# Tuning an antibody against a fungal AA1-like protein

The target is an AA1-like domain-containing protein from the fungal order Hypocreales. The antibody's site on it spans several strands, their neighbouring loops and the end of the chain.

Target sequence: MRAFTAITALFAAAVAAAPAPPKEDVWVSNFLVRKTSGVDGTAVQVVSFDIPSFHCEVSNPDFPSAATQCEGGSTYFFSLVPSTEEGVEFGLEITRYFKDGSVLFGSGAVPTVCRAGGNGATDYVCTQTTPVGIFIFPQ

Starting antibody Fv: VH: QVQLVQSGAEVKKPGASVKVSCKASGYTFTDYAIHWVRQAPGQGLEWMGRITPQSGSAKYAPRLQDRVTMTRDTSTSTVYMELSSLRSEDTAVYYCARTYGSTRDYWGQGTTVTVSS VL: DVVMTQSPLSLPVTLGQPASISCKSSQSLEFLEWFTFLNWFQQRPGQSPRRLIYEASSRLSGVPDRFSGSGSGTDFTLKISRVEAEDVGVYYCMQNLDLIFTFGQGTRLEIK

Antibody residues carry H: for the heavy chain or L: for the light chain, and target residues have no prefix. Numbering runs sequentially along each chain, without an antibody scheme. Every structure and binding effect here comes from a computer model, and none is measured.

At the start, the heavy chain meets P22, F137 and the terminal Q139, while the light chain's CDR-L1 loop lies across F77, Y97, F98 and K99. Both chains reach D100. Each mutant is built on and compared with the parent sequence, meaning the best design so far.

1. Problem: What do H:T52Q and L:F35M do together? Solution: They are predicted to improve binding. In CDR-H2, H:Q52 keeps threonine's contact with F137 but drops its hydrogen bond to Q139. In CDR-L1, L:M35 stays against Y97 and F98 and trades K99 for G101. Elsewhere, H:Y100 reaches Q139 and H:T103 reaches P19. Flexible methionine may fit better than a rigid ring, though either substitution could be responsible. This becomes the parent sequence.

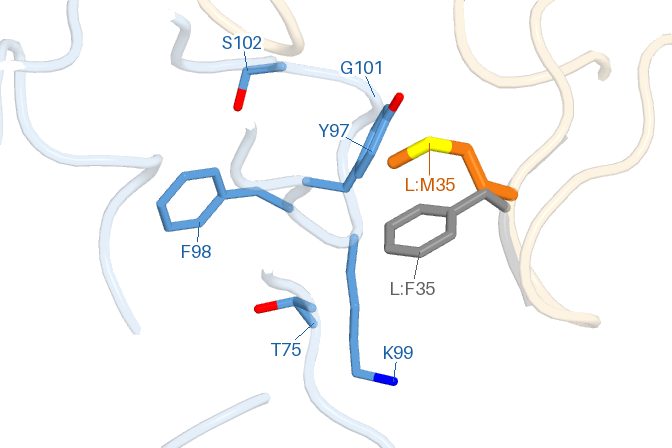
L:F35M near Y97, F98, K99 and G101, with the old side chain gray, the new one orange and target residues blue. Dashes in these pictures mark polar contacts in a single prediction; the text counts only contacts that most of the models share.

2. Problem: How does a mutant with H:H35F, H:S55D and L:L99P fare? Solution: Predicted affinity falls. Phenylalanine cannot make the hydrogen bond from H:H35 to the Q139 backbone, H:D55 leaves F137, and proline in CDR-L3 gives up leucine's packing against V103, F105 and Q139. New hydrogen bonds to P21 and K99 elsewhere apparently do not compensate, and the parent sequence stays.

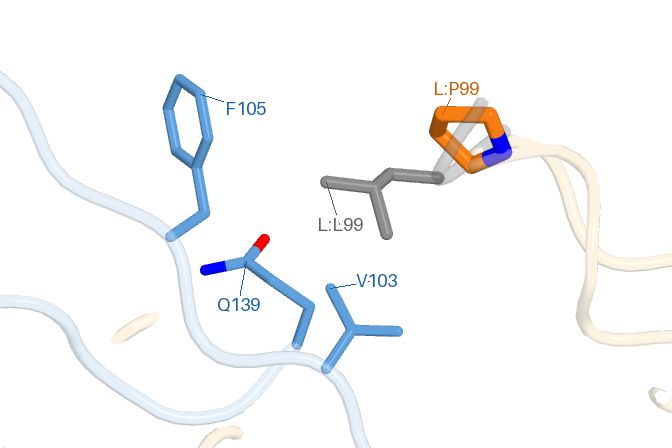
L:L99P beside V103, F105 and Q139.

3. Problem: What happens with H:Q52D alone? Solution: The mutant is less likely to bind, by the model, and is set aside. Glutamine rests against F137, but with aspartate the complex cannot be placed reliably. Since neutral threonine and glutamine both fit here, a negative charge may be unwelcome beside that aromatic ring.

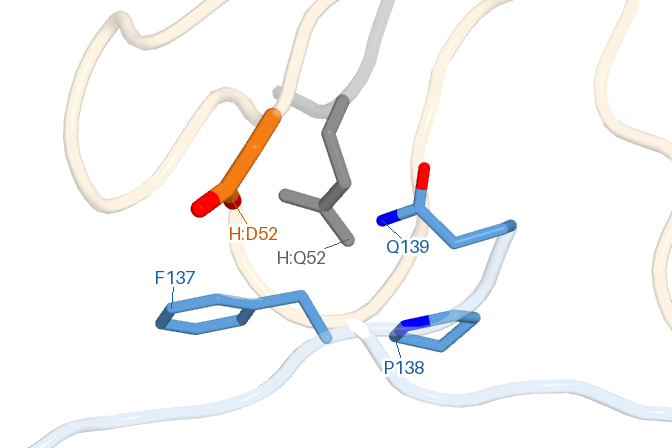
H:Q52D beside F137, P138 and Q139.

4. Problem: What follows from H:D31L, H:R50S and L:L32Y? Solution: Predicted affinity falls sharply, so none is kept. In the parent sequence, H:D31 touches P22, H:R50 packs against and hydrogen-bonds to Q139, and L:L32 meets F77. The mutant's contacts are uncertain. Serine is probably too short to do arginine's job, but the other substitutions may share the blame.

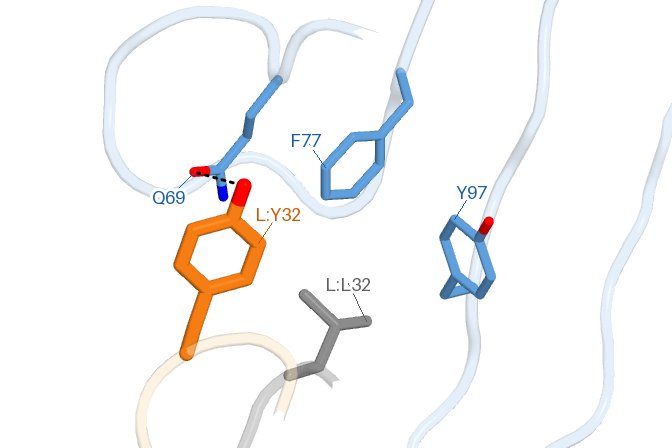
L:L32Y near Q69, F77 and Y97.

5. Problem: How do H:A33L and H:S55V affect the design? Solution: They are predicted to impair binding severely and are dropped. H:A33 in CDR-H1 normally sits against Q139, and H:S55 against F137. Leucine may crowd the target's last residue, although there is no dependable mutant structure to confirm it.

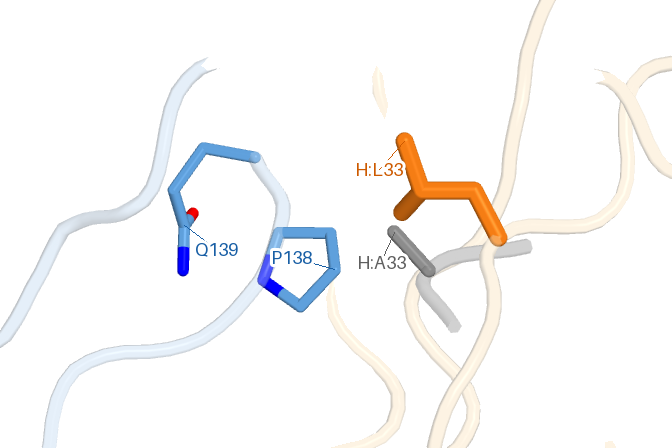
H:A33L next to P138 and Q139.

6. Problem: What about L:L32G, L:Y54R and L:L99W? Solution: By the model, this mutant is far less likely to bind, and the parent sequence stands. The original residues contact F77, D100 and the patch of V103, F105 and Q139, respectively. No trustworthy arrangement emerges for their replacements. Glycine removes a hydrophobic side chain and tryptophan may overfill leucine's space, but the three effects cannot be separated.

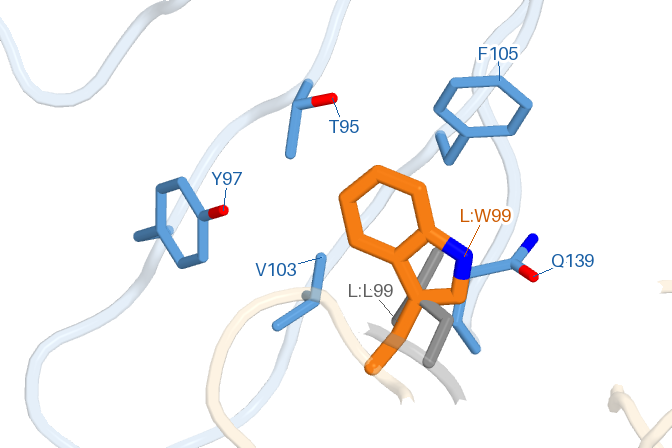
L:L99W among T95, Y97, V103, F105 and Q139.

7. Problem: What does the framework substitution L:Y54H do? Solution: Predicted affinity is essentially unchanged. Histidine lies against D100 as tyrosine does and adds a hydrogen bond to its backbone, while H:T103 loses P19. The smaller polar ring seems an even trade and is not carried forward.

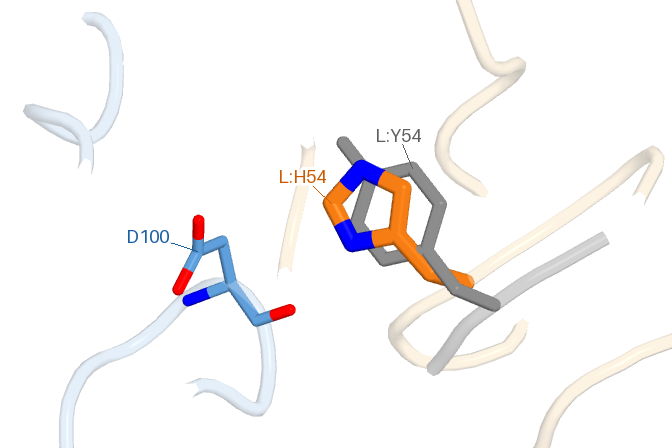
L:Y54H beside D100.

8. Problem: Where do H:A33I, H:R50E and H:Q54W lead? Solution: Predicted affinity drops steeply, and the mutant is discarded. H:A33 and H:R50 both contact Q139 in the parent sequence, and H:Q54 lies on F137. The new contacts cannot be read with confidence. Added bulk and a reversed charge could each disturb the fit around the end of the target chain.

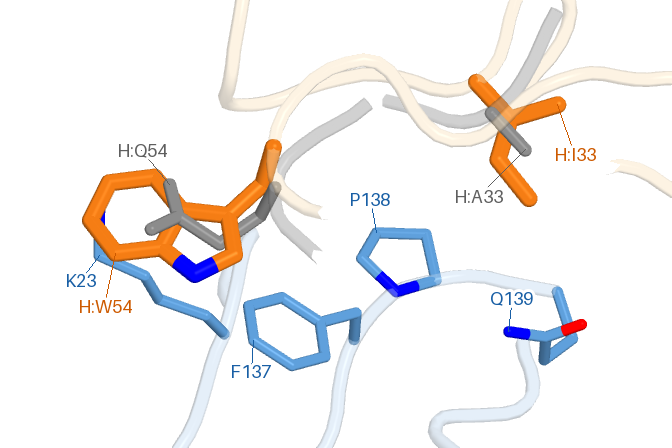
H:A33I and H:Q54W near K23, F137, P138 and Q139.

9. Problem: What is the effect of H:T103V, L:L32V and L:F37V? Solution: The mutant is about as likely to bind, by the model. L:V32 still covers F77, but L:V37 loses Y97, H:V103 only grazes P19, and L:L99 slips off Q139. These contacts appear dispensable in this combination. The parent sequence is retained.

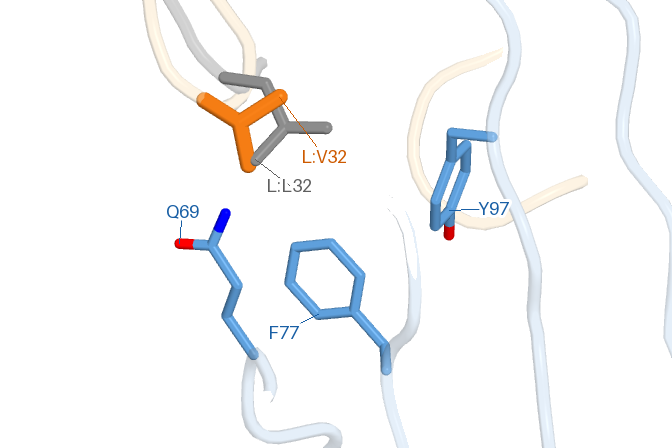
L:L32V near Q69, F77 and Y97.

10. Problem: How does CDR-L1 respond to L:M35R and L:F37K? Solution: Predicted affinity holds roughly level, and neither is adopted. L:R35 leaves Y97 and F98 for K99 while keeping G101. L:K37 rests on Y97 as phenylalanine does, plausibly through the hydrocarbon part of its side chain, which would help explain why a charged residue is tolerated.

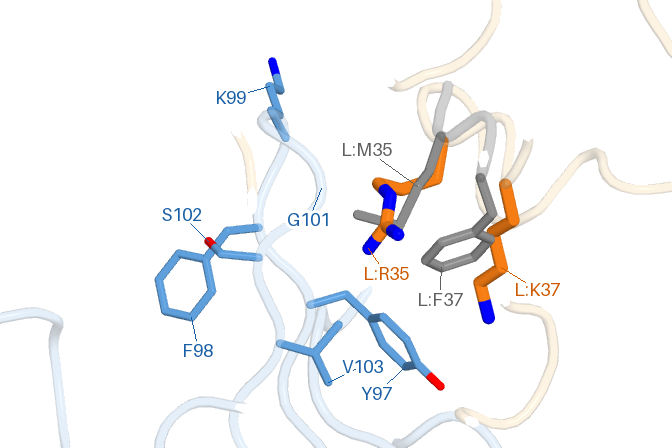
L:M35R and L:F37K along the target stretch that includes Y97, F98, K99 and G101.

11. Problem: What comes of L:W34G alone? Solution: It is predicted to improve binding. Tryptophan in CDR-L1 leans on T75, F98 and K99, whereas glycine makes a backbone hydrogen bond to K99. L:N96 also gains a hydrogen bond to the G101 backbone, and H:T103 loses P19. Removing the large ring may let the light chain settle more comfortably against this target loop. The mutant is the new parent sequence.

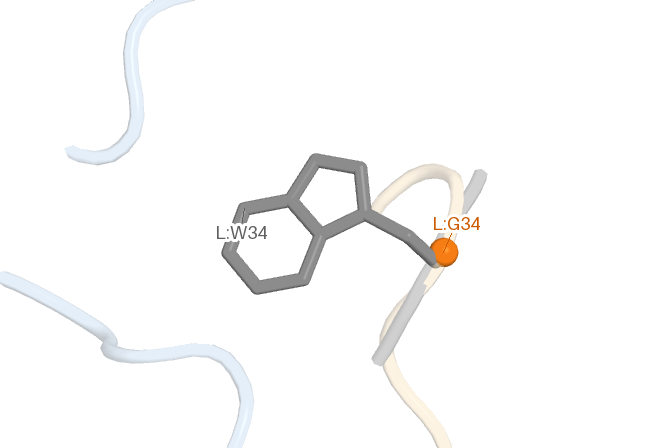
L:W34G, with the old binder laid onto the new pose and no target residue close enough to draw.

12. Problem: What do H:S55T, H:T103E and L:F31I change? Solution: Predicted affinity rises. H:T55 keeps F137, L:I31 keeps F77 and Y97, and H:E103 merely brushes P19. The larger shifts are elsewhere: H:K59 forms a salt bridge with E93 and meets F105, H:Y100 trades Q139 for P22, and H:S102 loses its hydrogen bonds to D100. The salt bridge may contribute, though no single substitution can be credited. All three enter the parent sequence.

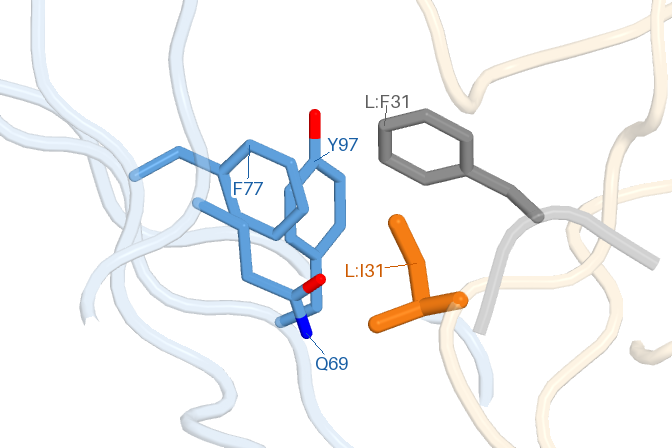
L:F31I near Q69, F77 and Y97.

13. Problem: How does the pair H:R50V and H:Y100N compare? Solution: It is predicted to impair binding and is not kept. Valine loses arginine's hydrogen bond to Q139 and scarcely reaches it. In CDR-H3, tyrosine spans P21, P22, S102 and P138 and hydrogen-bonds to S102, while asparagine makes only glancing contacts. H:S102 regains its bonds to D100, but that seems too little to offset shortening two long side chains.

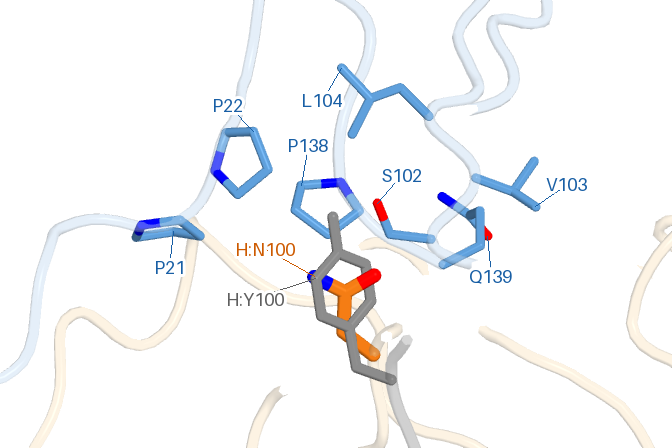
H:Y100N among P21, P22, S102, P138 and Q139.

14. Problem: What happens with L:Y54N? Solution: The model finds binding about equally likely, so tyrosine stays. Asparagine replaces the ring's packing against D100 with a hydrogen bond to that residue's backbone, and H:S102 gains a backbone bond there too. As with histidine, a smaller polar side chain appears sufficient.

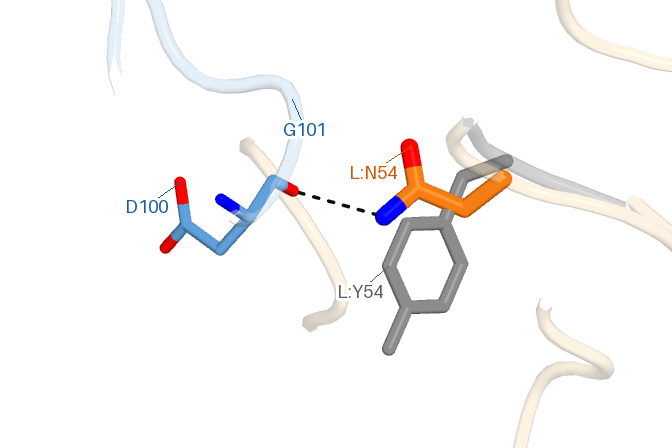
L:Y54N beside D100 and G101.

15. Problem: What do H:T99P and H:G101S do in CDR-H3? Solution: Predicted affinity barely moves. Both original residues only skim the target, whereas H:P99 packs against Q139 and H:S101 hydrogen-bonds to the backbones of target G101 and S102. Meanwhile CDR-H1 shifts from P21 toward K23 and P138, and H:Q52 loses its bond to P138. Gains and losses may cancel, and the parent sequence remains.

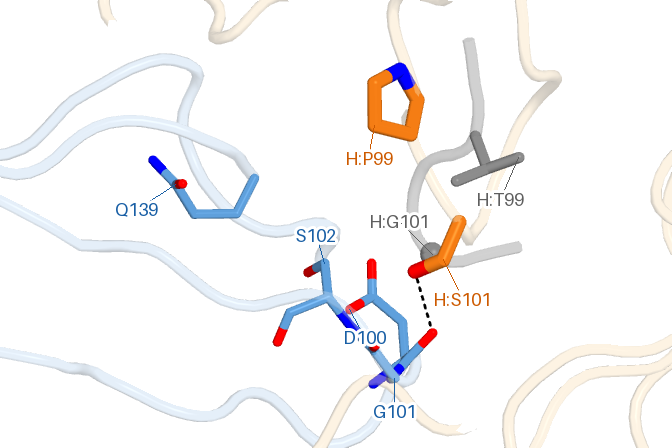
H:G101S and H:T99P near the target's D100, G101, S102 and Q139.

16. Problem: What results from H:S102H and L:M35Q? Solution: The mutant is less likely to bind, by the model, and is set aside. H:H102 packs against and hydrogen-bonds to D100, which serine hardly reaches. L:Q35 keeps K99 and bonds to the F98 backbone but loses methionine's packing with T75, Y97 and F98. That loss may matter, yet arginine gives up similar packing in mutant 10 without an evident cost, so the contacts do not fully explain the result.

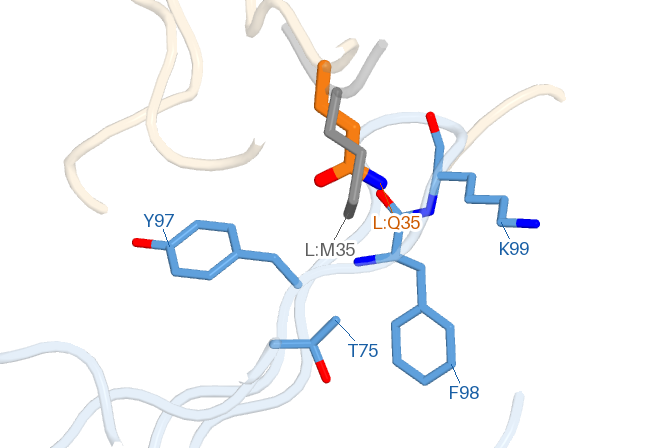
L:M35Q near T75, Y97, F98 and K99.

The best design overall is mutant 12, which the model finds far more likely to bind than the start. It carries H:T52Q, H:S55T, H:T103E, L:F31I, L:W34G and L:F35M, and its interface is predicted with confidence.

Final sequence: VH: QVQLVQSGAEVKKPGASVKVSCKASGYTFTDYAIHWVRQAPGQGLEWMGRIQPQTGSAKYAPRLQDRVTMTRDTSTSTVYMELSSLRSEDTAVYYCARTYGSERDYWGQGTTVTVSS VL: DVVMTQSPLSLPVTLGQPASISCKSSQSLEILEGMTFLNWFQQRPGQSPRRLIYEASSRLSGVPDRFSGSGSGTDFTLKISRVEAEDVGVYYCMQNLDLIFTFGQGTRLEIK

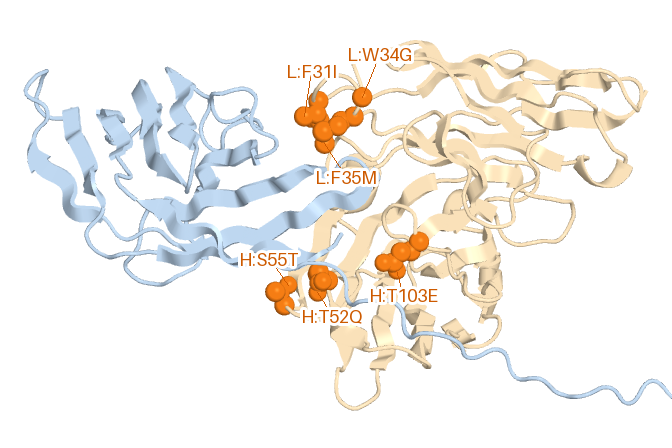
The whole final complex, with the target pale blue, the binder pale orange and side chains that differ from the start as orange spheres.

What does this target want from a binder? The predictions favor a close fit around Q139, with a small H:A33 and hydrogen bonds from H:H35 and H:R50. Beside F137 they favor neutral polar residues at H:52, H:54 and H:55. The aromatic H:Y100 bridges P21, P22, S102 and P138, and the positive H:K59 pairs with E93.

On the light chain, the favored design puts medium-sized hydrophobic residues against target aromatics: L:I31 on F77 and Y97, L:M35 on Y97 and F98, and L:L99 on F105. Glycine is preferred to tryptophan at L:34, while L:54 accepts tyrosine, histidine or asparagine, and L:37 also appears tolerant.

The predictions argue against aspartate at H:52. They also caution against enlarging H:A33 or replacing H:H35, H:R50, H:Y100 or L:L99, though that evidence comes only from combined substitutions. Extra hydrogen bonds around D100 are not enough on their own to raise predicted affinity.